How do you get a grip on a protein surface where oily and polar groups sit side by side? Our site, on a DUF1858 domain-containing protein from Bacillota, is a patch of helices and loops that mixes methionines and phenylalanines with asparagines and long, positively charged side chains. A binder has to cover nonpolar surface without burying polar groups that it cannot partner.

Here is the target: MSKIIDLSKTVYEICTEDSKVIDIMRELGFEGITNPGMLNTAGRFMTLPKGAAMKKISLDKLKEGFESKGYQVKE

And here is our starting binder, a nanobody of 117 residues: QLQLVESGGGLVQAGGSMRLSCAASGSIADDLVGWHRQAPGKQRELVAAIYLRTTKYDDSVKGRFTISRDNTKNTVYLQMNSLKVEDTAVYYCARQDIRTLVDLFYWGQGTQVTVSS

In silico complex, binder last:
């Protein structure tokens, strides 16, 4: 079964449930996510759509990045 | 430049209470502000954080510690109850602009909390 990225979850939840997500997010422009301190603080308050908007990353590009790695994106 | 000054630390017996203050030189209303601690020989770890009206706690302090903020005084507090010896550490206040998702922390100088049995 493909892994699911639930966009309603926090960045902290998504990355702690599946650590491979961290590398994907770094490739998509979320370089701070590789810092455990950042994940444990800001990541607990952030969702992927909010983070993408703040970093000016297209939500479509975000979905495409995860889908290319075998994930399904649940909105 | 924004400055953070921690205060309120000291010696306390196990089971006791203590309140730490983190006074900022400017507005922190839109910032993520957190308390971190570093015990001897250990890495600095998050204790509690507040962003707007949402708070988050490390599991080791949940139910015993409470973070709060007074934006009129640009101050964040950490109320520590039911203190244990393992809570002994230097406590640091830090701020971050959550909107950038950049690992830029602005740290205070720290305040020592020592819990004796």
């Amino acid at each position: 079964m493909s892994k699911i990225i639930d966009l309603s979850k926090t960045v902290y939840e998504i990355c702690t449930e599946d650590s491979k997500v961290i590398d994907i997010m770094r490739e998509l422009g979320f370089e701070g996510i590789t810092n455990p301190g950042m994940l444990n603080t800001a990541g607990r308050f952030m969702t992927l759509p909010k983070g993408a908007a703040m970093k000016k990353i297209s939500l479509d590009k975000l979905k495409e990045g995860f889908e290319s790695k075998g994930y399904q994106v649940k909105e | 430049q924004l400055q953070l000054v921690e205060s309120g630390g000291g010696l306390v017996q196990a089971g006791g209470s203590m309140r730490l203050s983190c006074a900022a030189s400017g507005s922190i209303a839109d910032d993520l502000v957190g308390w971190h601690r570093q015990a001897p020989g250990k890495q600095r770890e998050l204790v509690a954080a507040i962003y707007l009206r949402t708070t988050k706690y490390d599991d080791s302090v949940k139910g015993r510690f409470t973070i709060s903020r007074d934006n009129t005084k640009n101050t964040v507090y950490l109320q520590m109850n039911s203190l244990k010896v393992e809570d002994t550490a230097v406590y640091y206040c830090a701020r971050q602009d959550i909107r950038t998702l950049v690992d830029l922390f602005y740290w205070g100088q720290g305040t020592q909390v020592t819990v004796s049995s």

Nothing here has been tested at the bench; every structure and every change in binding is a model's prediction. Residues are numbered sequentially along each chain, with no antibody scheme. Every substitution is in the nanobody, whose binding loops are CDR1, CDR2 and CDR3. Each mutant is built on, and compared with, the best design so far, which I call the baseline.

## Mutant 1: Lys56Trp and Gln96Ser

We begin with Lys56Trp, which trades a charge in CDR2 for a large ring system, and Gln96Ser, which shortens a polar side chain in CDR3. The starting design has no reliable placement on the target, so we cannot say what any of its residues touch. The pair is predicted to make it bind worse. The mutant cannot be placed either, and we cannot divide the blame.

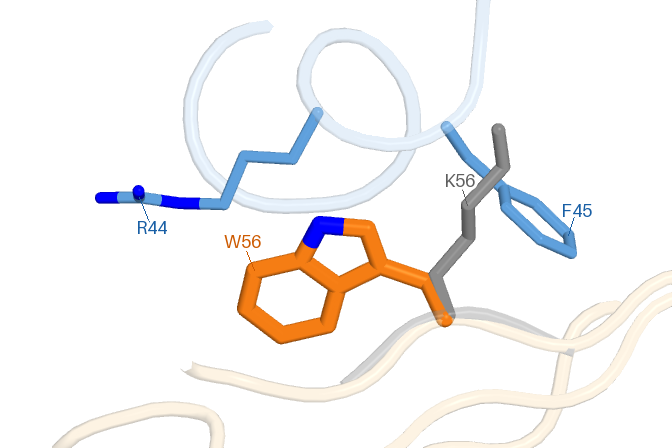
Lys56Trp near target Arg44 and Phe45, with the old binder overlaid on the new pose, the old side chain gray, the new one orange and target residues blue. These views use one predicted model apiece and draw its polar contacts as dashes; the discussion ignores those that don't recur across predictions.

## Mutant 2: Val102Tyr

Next, Val102Tyr replaces a small branched side chain in CDR3 with a phenol ring. This mutant is expected to bind about as strongly as the baseline. Its position remains uncertain, so we cannot tell whether the ring finds a partner.

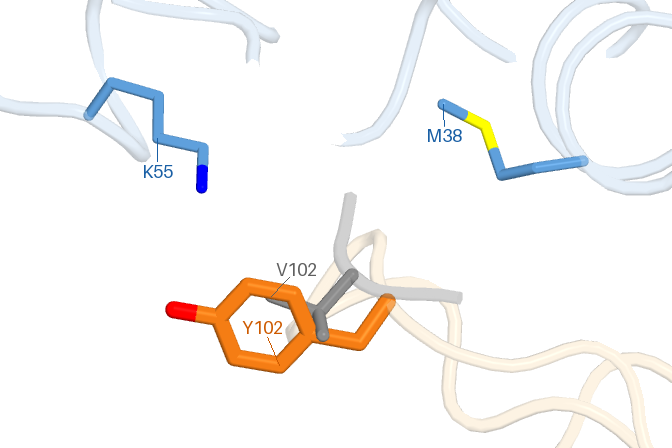
Val102Tyr with target Met38 and Lys55.

## Mutant 3: Leu101Gly

One residue back, Leu101Gly removes a side chain altogether and gives the backbone more freedom. Placed in the baseline, it leaves predicted binding about where it was. There is still no dependable pose, and perhaps a binder so poorly seated gets little from this leucine.

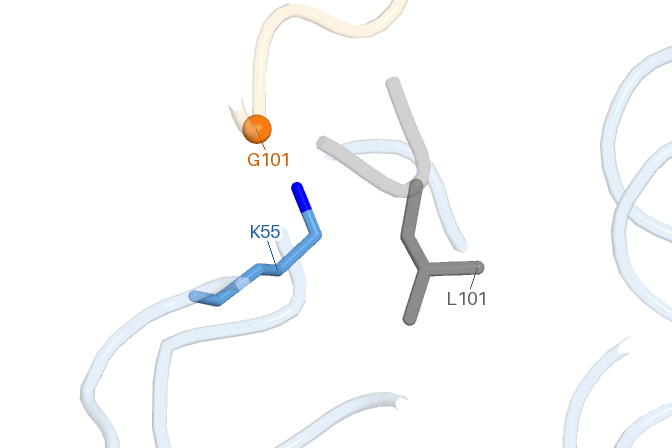
Leu101Gly with target Lys55, the old binder overlaid on the new pose.

## Mutant 4: Leu101Tyr

At the same CDR3 position, Leu101Tyr adds aromatic bulk. Computed binding remains comparable, again without a settled pose. In this background, neither shrinking nor enlarging the side chain makes much difference.

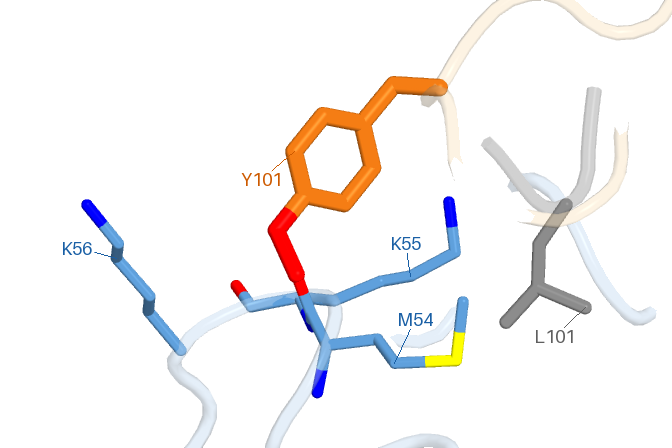
Leu101Tyr with target Met54, Lys55 and Lys56, the old binder overlaid on the new pose.

## Mutant 5: Ile50Leu and Ile98Val

Now consider two conservative substitutions: Ile50Leu moves a branch point in CDR2, and Ile98Val trims a carbon in CDR3. Together they make the nanobody a worse binder in the model. We have no trustworthy contacts to explain why, but keeping side chains hydrophobic evidently does not guarantee the same result.

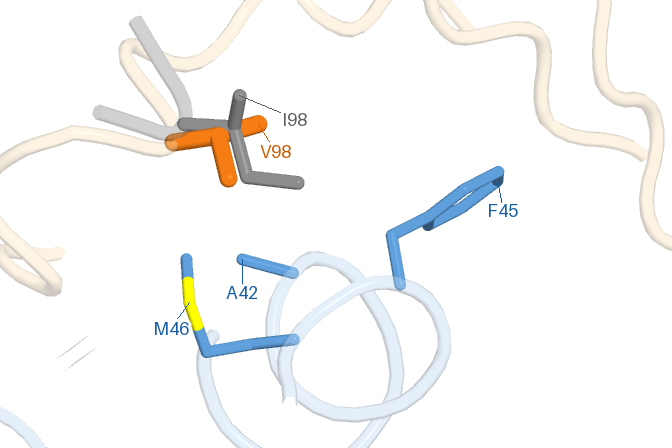
Ile98Val with target Ala42, Phe45 and Met46.

## Mutant 6: Thr100Gln and Leu101His

Thr100Gln and Leu101His put an amide and an imidazole next to each other in CDR3. The mutant is predicted to bind roughly as well as the baseline. Neither new residue keeps a consistent contact with the target, which fits the lack of gain, and neither is kept.

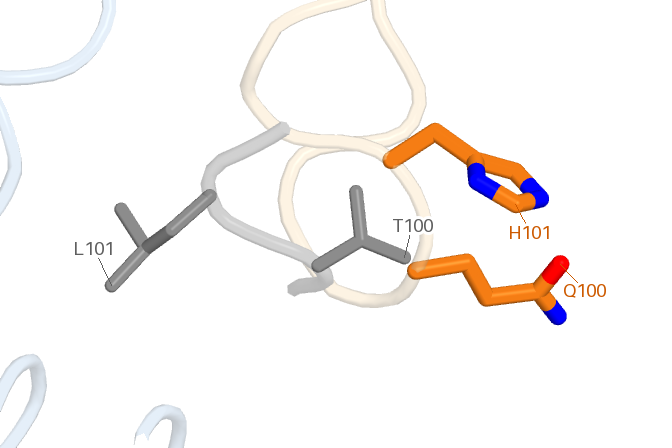
Thr100Gln and Leu101His, the old binder overlaid on the new pose, with no target residue near enough to draw.

## Mutant 7: Lys56Pro and Leu101Ile

Lys56Pro removes a charge and constrains the CDR2 backbone, while Leu101Ile changes the branching in CDR3. Introduced into the baseline, they shift predicted binding unfavorably. Proline may distort its surroundings, but with two substitutions and no clear pose, that is only a guess.

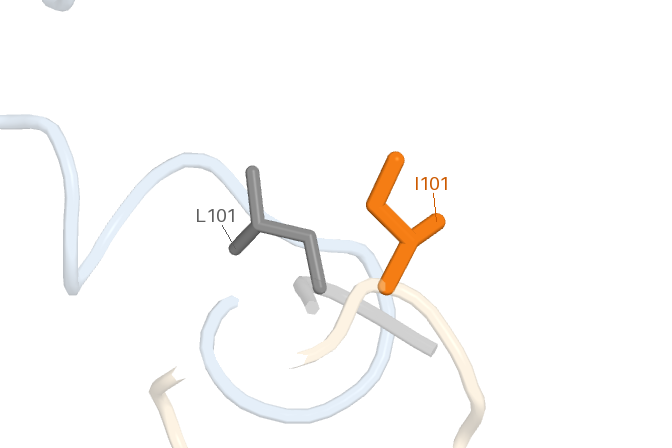
Leu101Ile, the old binder overlaid on the new pose, with no target residue within drawing range.

## Mutant 8: Leu32Val

We move to CDR1, where Leu32Val shortens a hydrophobic side chain. Modelled binding stays much the same. The placement is still unresolved, so this says little about what the position might do in a well-seated binder.

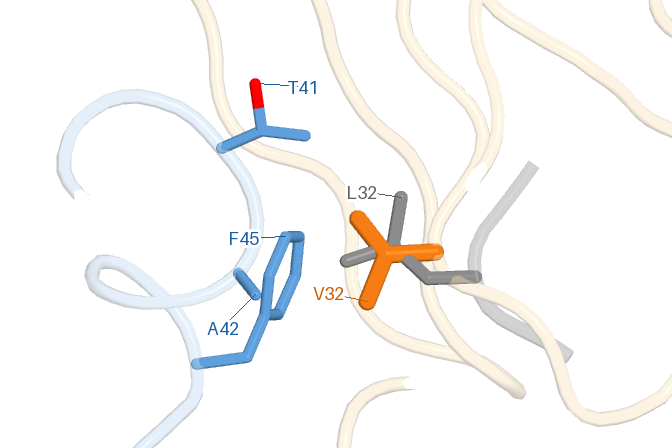
Leu32Val with target Thr41, Ala42 and Phe45.

## Mutant 9: Tyr51Thr and Ile98Arg

Tyr51Thr takes a ring out of CDR2, and Ile98Arg brings a positive charge into CDR3. The prediction is that they make binding worse. No reliable pose emerges, although both give up hydrophobic character, which could plausibly matter against a site rich in methionine and phenylalanine.

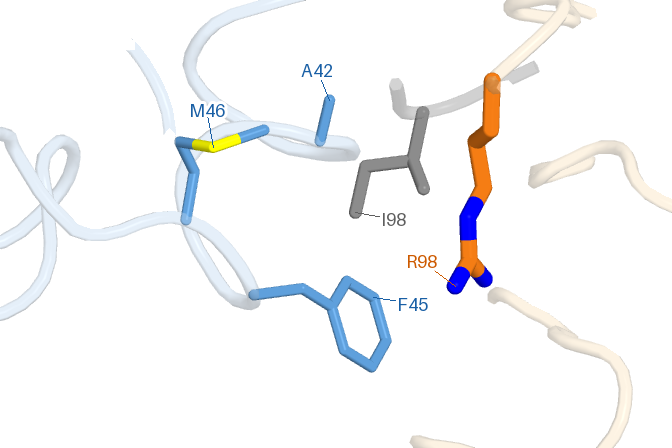
Ile98Arg with target Ala42, Phe45 and Met46.

## Mutant 10: Ala49Tyr

Ala49Tyr grows a methyl group in CDR2 into a large aromatic side chain. This mutant is computed to bind less strongly than the baseline. The ring may be too bulky or too rigid for the position, though we have no firm geometry to confirm that.

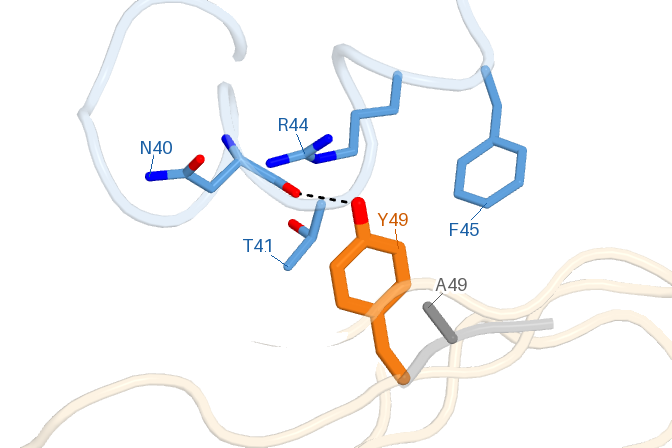
Ala49Tyr with target Asn40, Thr41, Arg44 and Phe45.

## Mutant 11: Ala49Glu and Tyr51Ile

Staying in CDR2, Ala49Glu adds a negative charge and Tyr51Ile swaps a ring for a branched chain. In the baseline, the pair moves predicted binding downward. An unpartnered charge or the missing ring could be responsible, and the uncertain pose cannot tell us which. Our baseline is still the starting design.

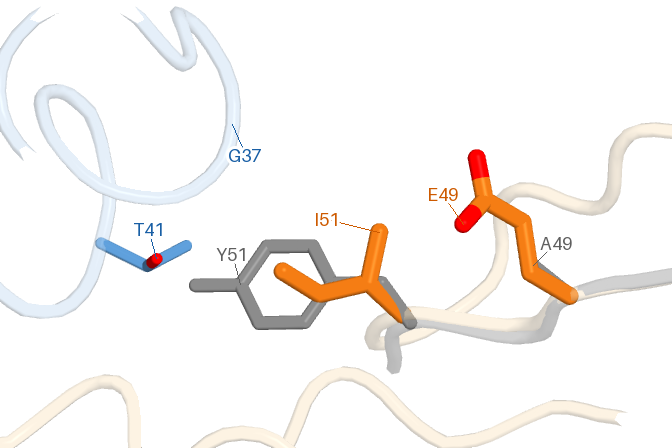
Ala49Glu and Tyr51Ile with target Gly37 and Thr41, the old binder overlaid on the new pose.

## Mutant 12: Gln96Asn

Gln96Asn keeps an amide in CDR3 but draws it one carbon closer to the backbone. As before, the old residue's contacts are unknown. Predicted binding improves greatly, and this mutant becomes the baseline.

The nanobody now has a defined pose, yet its Asn96 only grazes target Met38. So slight a contact does not explain so large a gain. The shorter amide may help CDR3 adopt a shape that presents other residues to the target, but that is an inference.

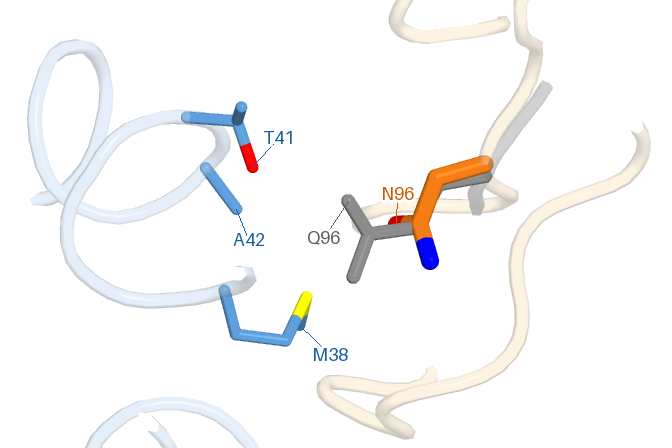
Gln96Asn with target Met38, Thr41 and Ala42.

## Mutant 13: Asp31Tyr and Ala49Leu

Asp31Tyr changes a CDR1 residue that has no lasting contact with the target, and Ala49Leu enlarges a CDR2 residue that rests against target Phe45. Together they are predicted to make the nanobody bind better, and both join Asn96 in the baseline.

Binder Leu49 reaches target Thr41 as well as Phe45, while binder Tyr31 finds no regular partner. Elsewhere, binder Leu101 gains contact with target Phe30, binder Leu46 loses target Thr41, and binder Lys56 gives up a hydrogen bond to the backbone of target Arg44. Leucine probably fills space that alanine leaves open, without the bulk of tyrosine. Still, neither substitution is tested alone, so the credit belongs to the pair.

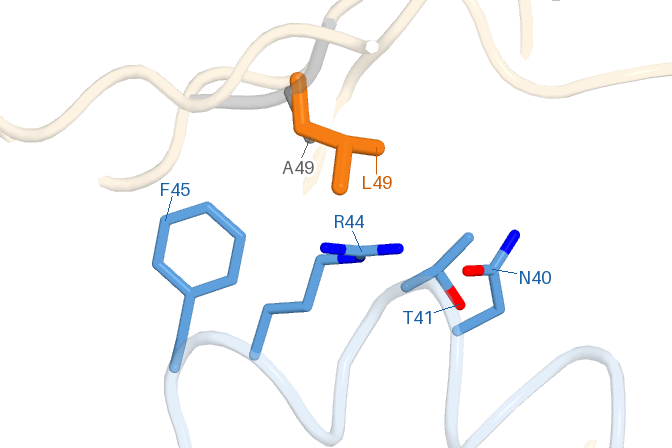
Ala49Leu with target Asn40, Thr41, Arg44 and Phe45.

## Mutant 14: Leu101Phe

Leu101Phe alters a CDR3 residue that now nestles among target Phe30, Met46, Gly51, Met54 and Lys55. The mutant is expected to bind less strongly than the baseline.

The ring keeps those neighbors and adds target Ile33, and binder Asn96 settles against target Met38. However, binder Asp103 loses both its hydrogen bond and its packing with target Asn35. My reading is that, once the loop is seated, making room for a ring disturbs a useful polar contact nearby.

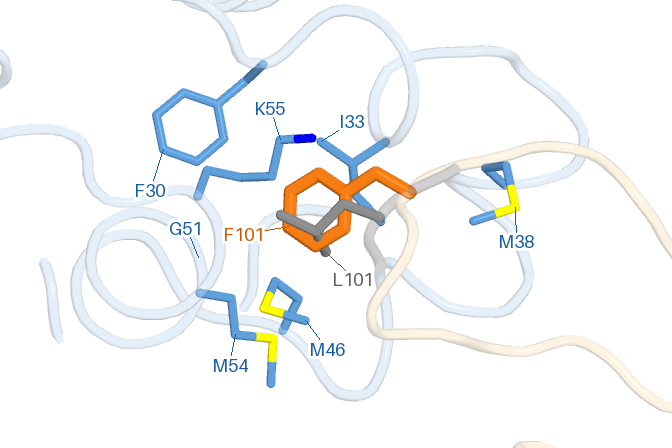
Leu101Phe with target residues including Phe30, Ile33, Met46 and Met54.

## Mutant 15: Leu49His and Leu101Val

Leu49His puts a polar ring where CDR2 meets target Thr41 and Phe45. Leu101Val shortens the CDR3 side chain lying among target Phe30, Met46 and Met54. Modelled binding deteriorates sharply, and the nanobody no longer has a dependable pose. Two hydrophobic contacts may be weakened at once, though we cannot separate their costs.

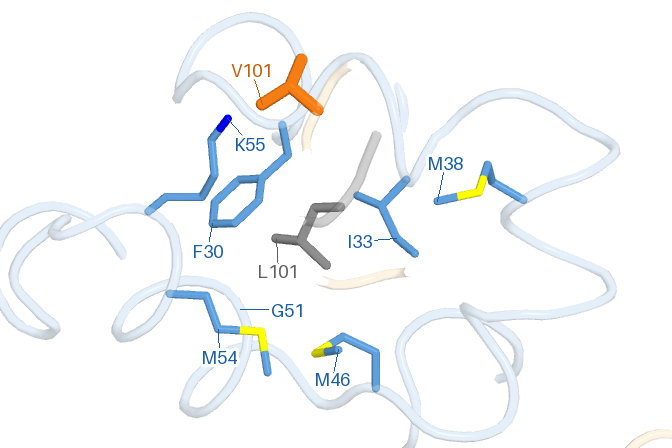
Leu101Val with target residues including Phe30, Met46 and Met54, the mutant overlaid on the earlier design's pose.

## Mutant 16: Lys56Tyr and Asp103Gln

Lys56Tyr replaces a CDR2 lysine lying against target Arg44 and Phe45. Asp103Gln replaces the CDR3 aspartate that hydrogen-bonds to target Asn35 and also touches target Met38. The pair makes predicted binding far worse. The pose becomes uncertain, leaving no new contacts to inspect. A longer, neutral glutamine might miss the hydrogen bond, or tyrosine might fit poorly where flexible lysine lies.

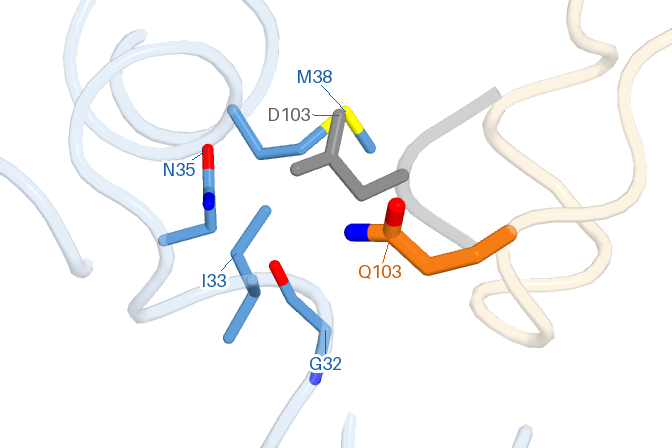
Asp103Gln with target Gly32, Ile33, Asn35 and Met38.

## Mutant 17: Leu32His and Leu49Ile

Leu32His in CDR1 and Leu49Ile in CDR2 change two leucines that share target Thr41 and Phe45, with the first also touching target Ala42. This mutant is computed to bind far less strongly than the baseline, and it cannot be placed reliably. Histidine may be too polar for this patch, and isoleucine, branching closer to the backbone, may be the wrong shape. Either or both could account for the loss.

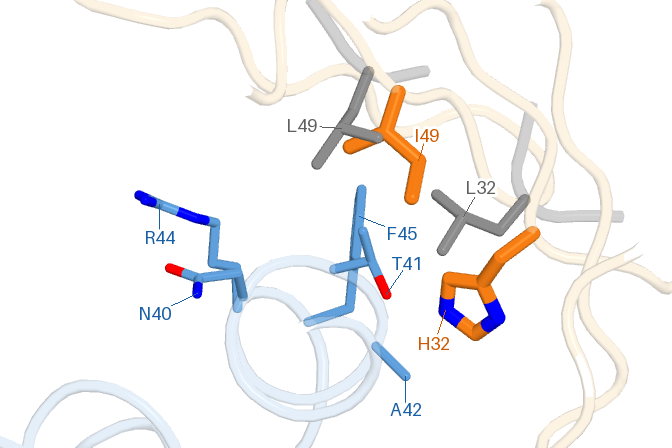
Leu32His and Leu49Ile with target residues including Thr41, Ala42 and Phe45.

## Mutant 18: Asp103Val

Asp103Val puts a nonpolar side chain in place of the CDR3 carboxylate that bonds to target Asn35, beside target Met38. Placed in the baseline, it shifts predicted binding unfavorably.

Valine touches target Gly32, Asn35 and Met38, but its side chain cannot form a hydrogen bond. Binder Leu101 also loses contact with target Phe30, Met46 and Gly51. This mirrors Leu101Phe, where changing position 101 disturbs 103, and suggests that the two residues help hold each other in place.

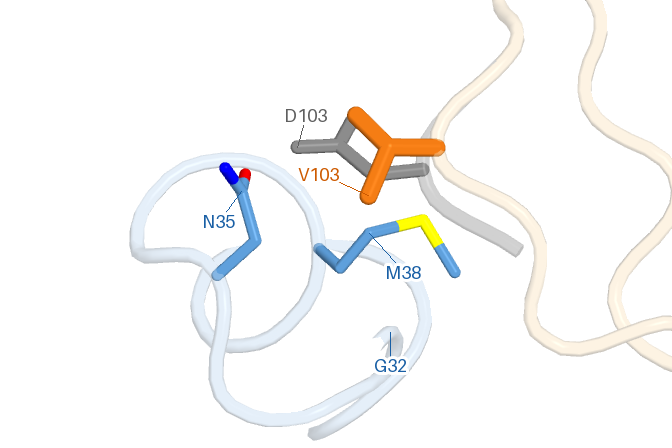
Asp103Val with target Gly32, Asn35 and Met38.

## What this target asks of a binder

The best design overall is mutant 13, which carries Asp31Tyr, Ala49Leu and Gln96Asn: QLQLVESGGGLVQAGGSMRLSCAASGSIADYLVGWHRQAPGKQRELVALIYLRTTKYDDSVKGRFTISRDNTKNTVYLQMNSLKVEDTAVYYCARNDIRTLVDLFYWGQGTQVTVSS

It is predicted to bind far better than the start, although its modelled interface is only moderately certain.

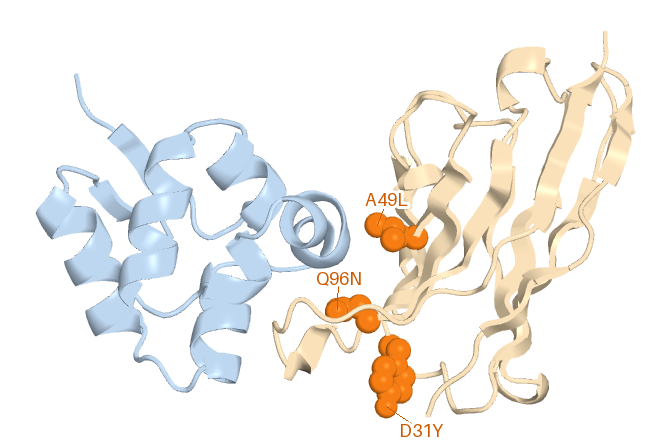
The whole final complex, with the target pale blue, the binder pale orange and the side chains that differ from the start as orange spheres.

The predictions favor, first, a largely nonpolar cover for target Phe45. Binder Leu32, Leu49, Tyr51, Thr54 and Lys56 gather around that ring, and the two leucines also reach target Thr41. Alongside, binder Lys56 and the framework residue Leu46 lie against target Arg44.

Second, they favor a CDR3 that combines hydrophobic packing with a polar anchor. Binder Leu101 sits among target Phe30, Met46, Gly51, Met54 and Lys55, while binder Asp103 hydrogen-bonds to target Asn35. Binder Ile98 covers target Ala42 and Met46, and binder Phe105 covers target Met38 and Thr41. At binder position 96, asparagine is strongly preferred to glutamine, despite making little direct contact.

As for what to avoid, single substitutions in the binder argue against tyrosine at 49, valine at 103 and, once the loop is seated, phenylalanine at 101. Paired substitutions caution, less directly, against replacing Lys56 or Tyr51 and against polar or charged residues at 32, 49 and 98. On this surface, the predictions favor medium-sized hydrophobic side chains that fit the nonpolar patches while leaving the hydrogen bond to target Asn35 intact.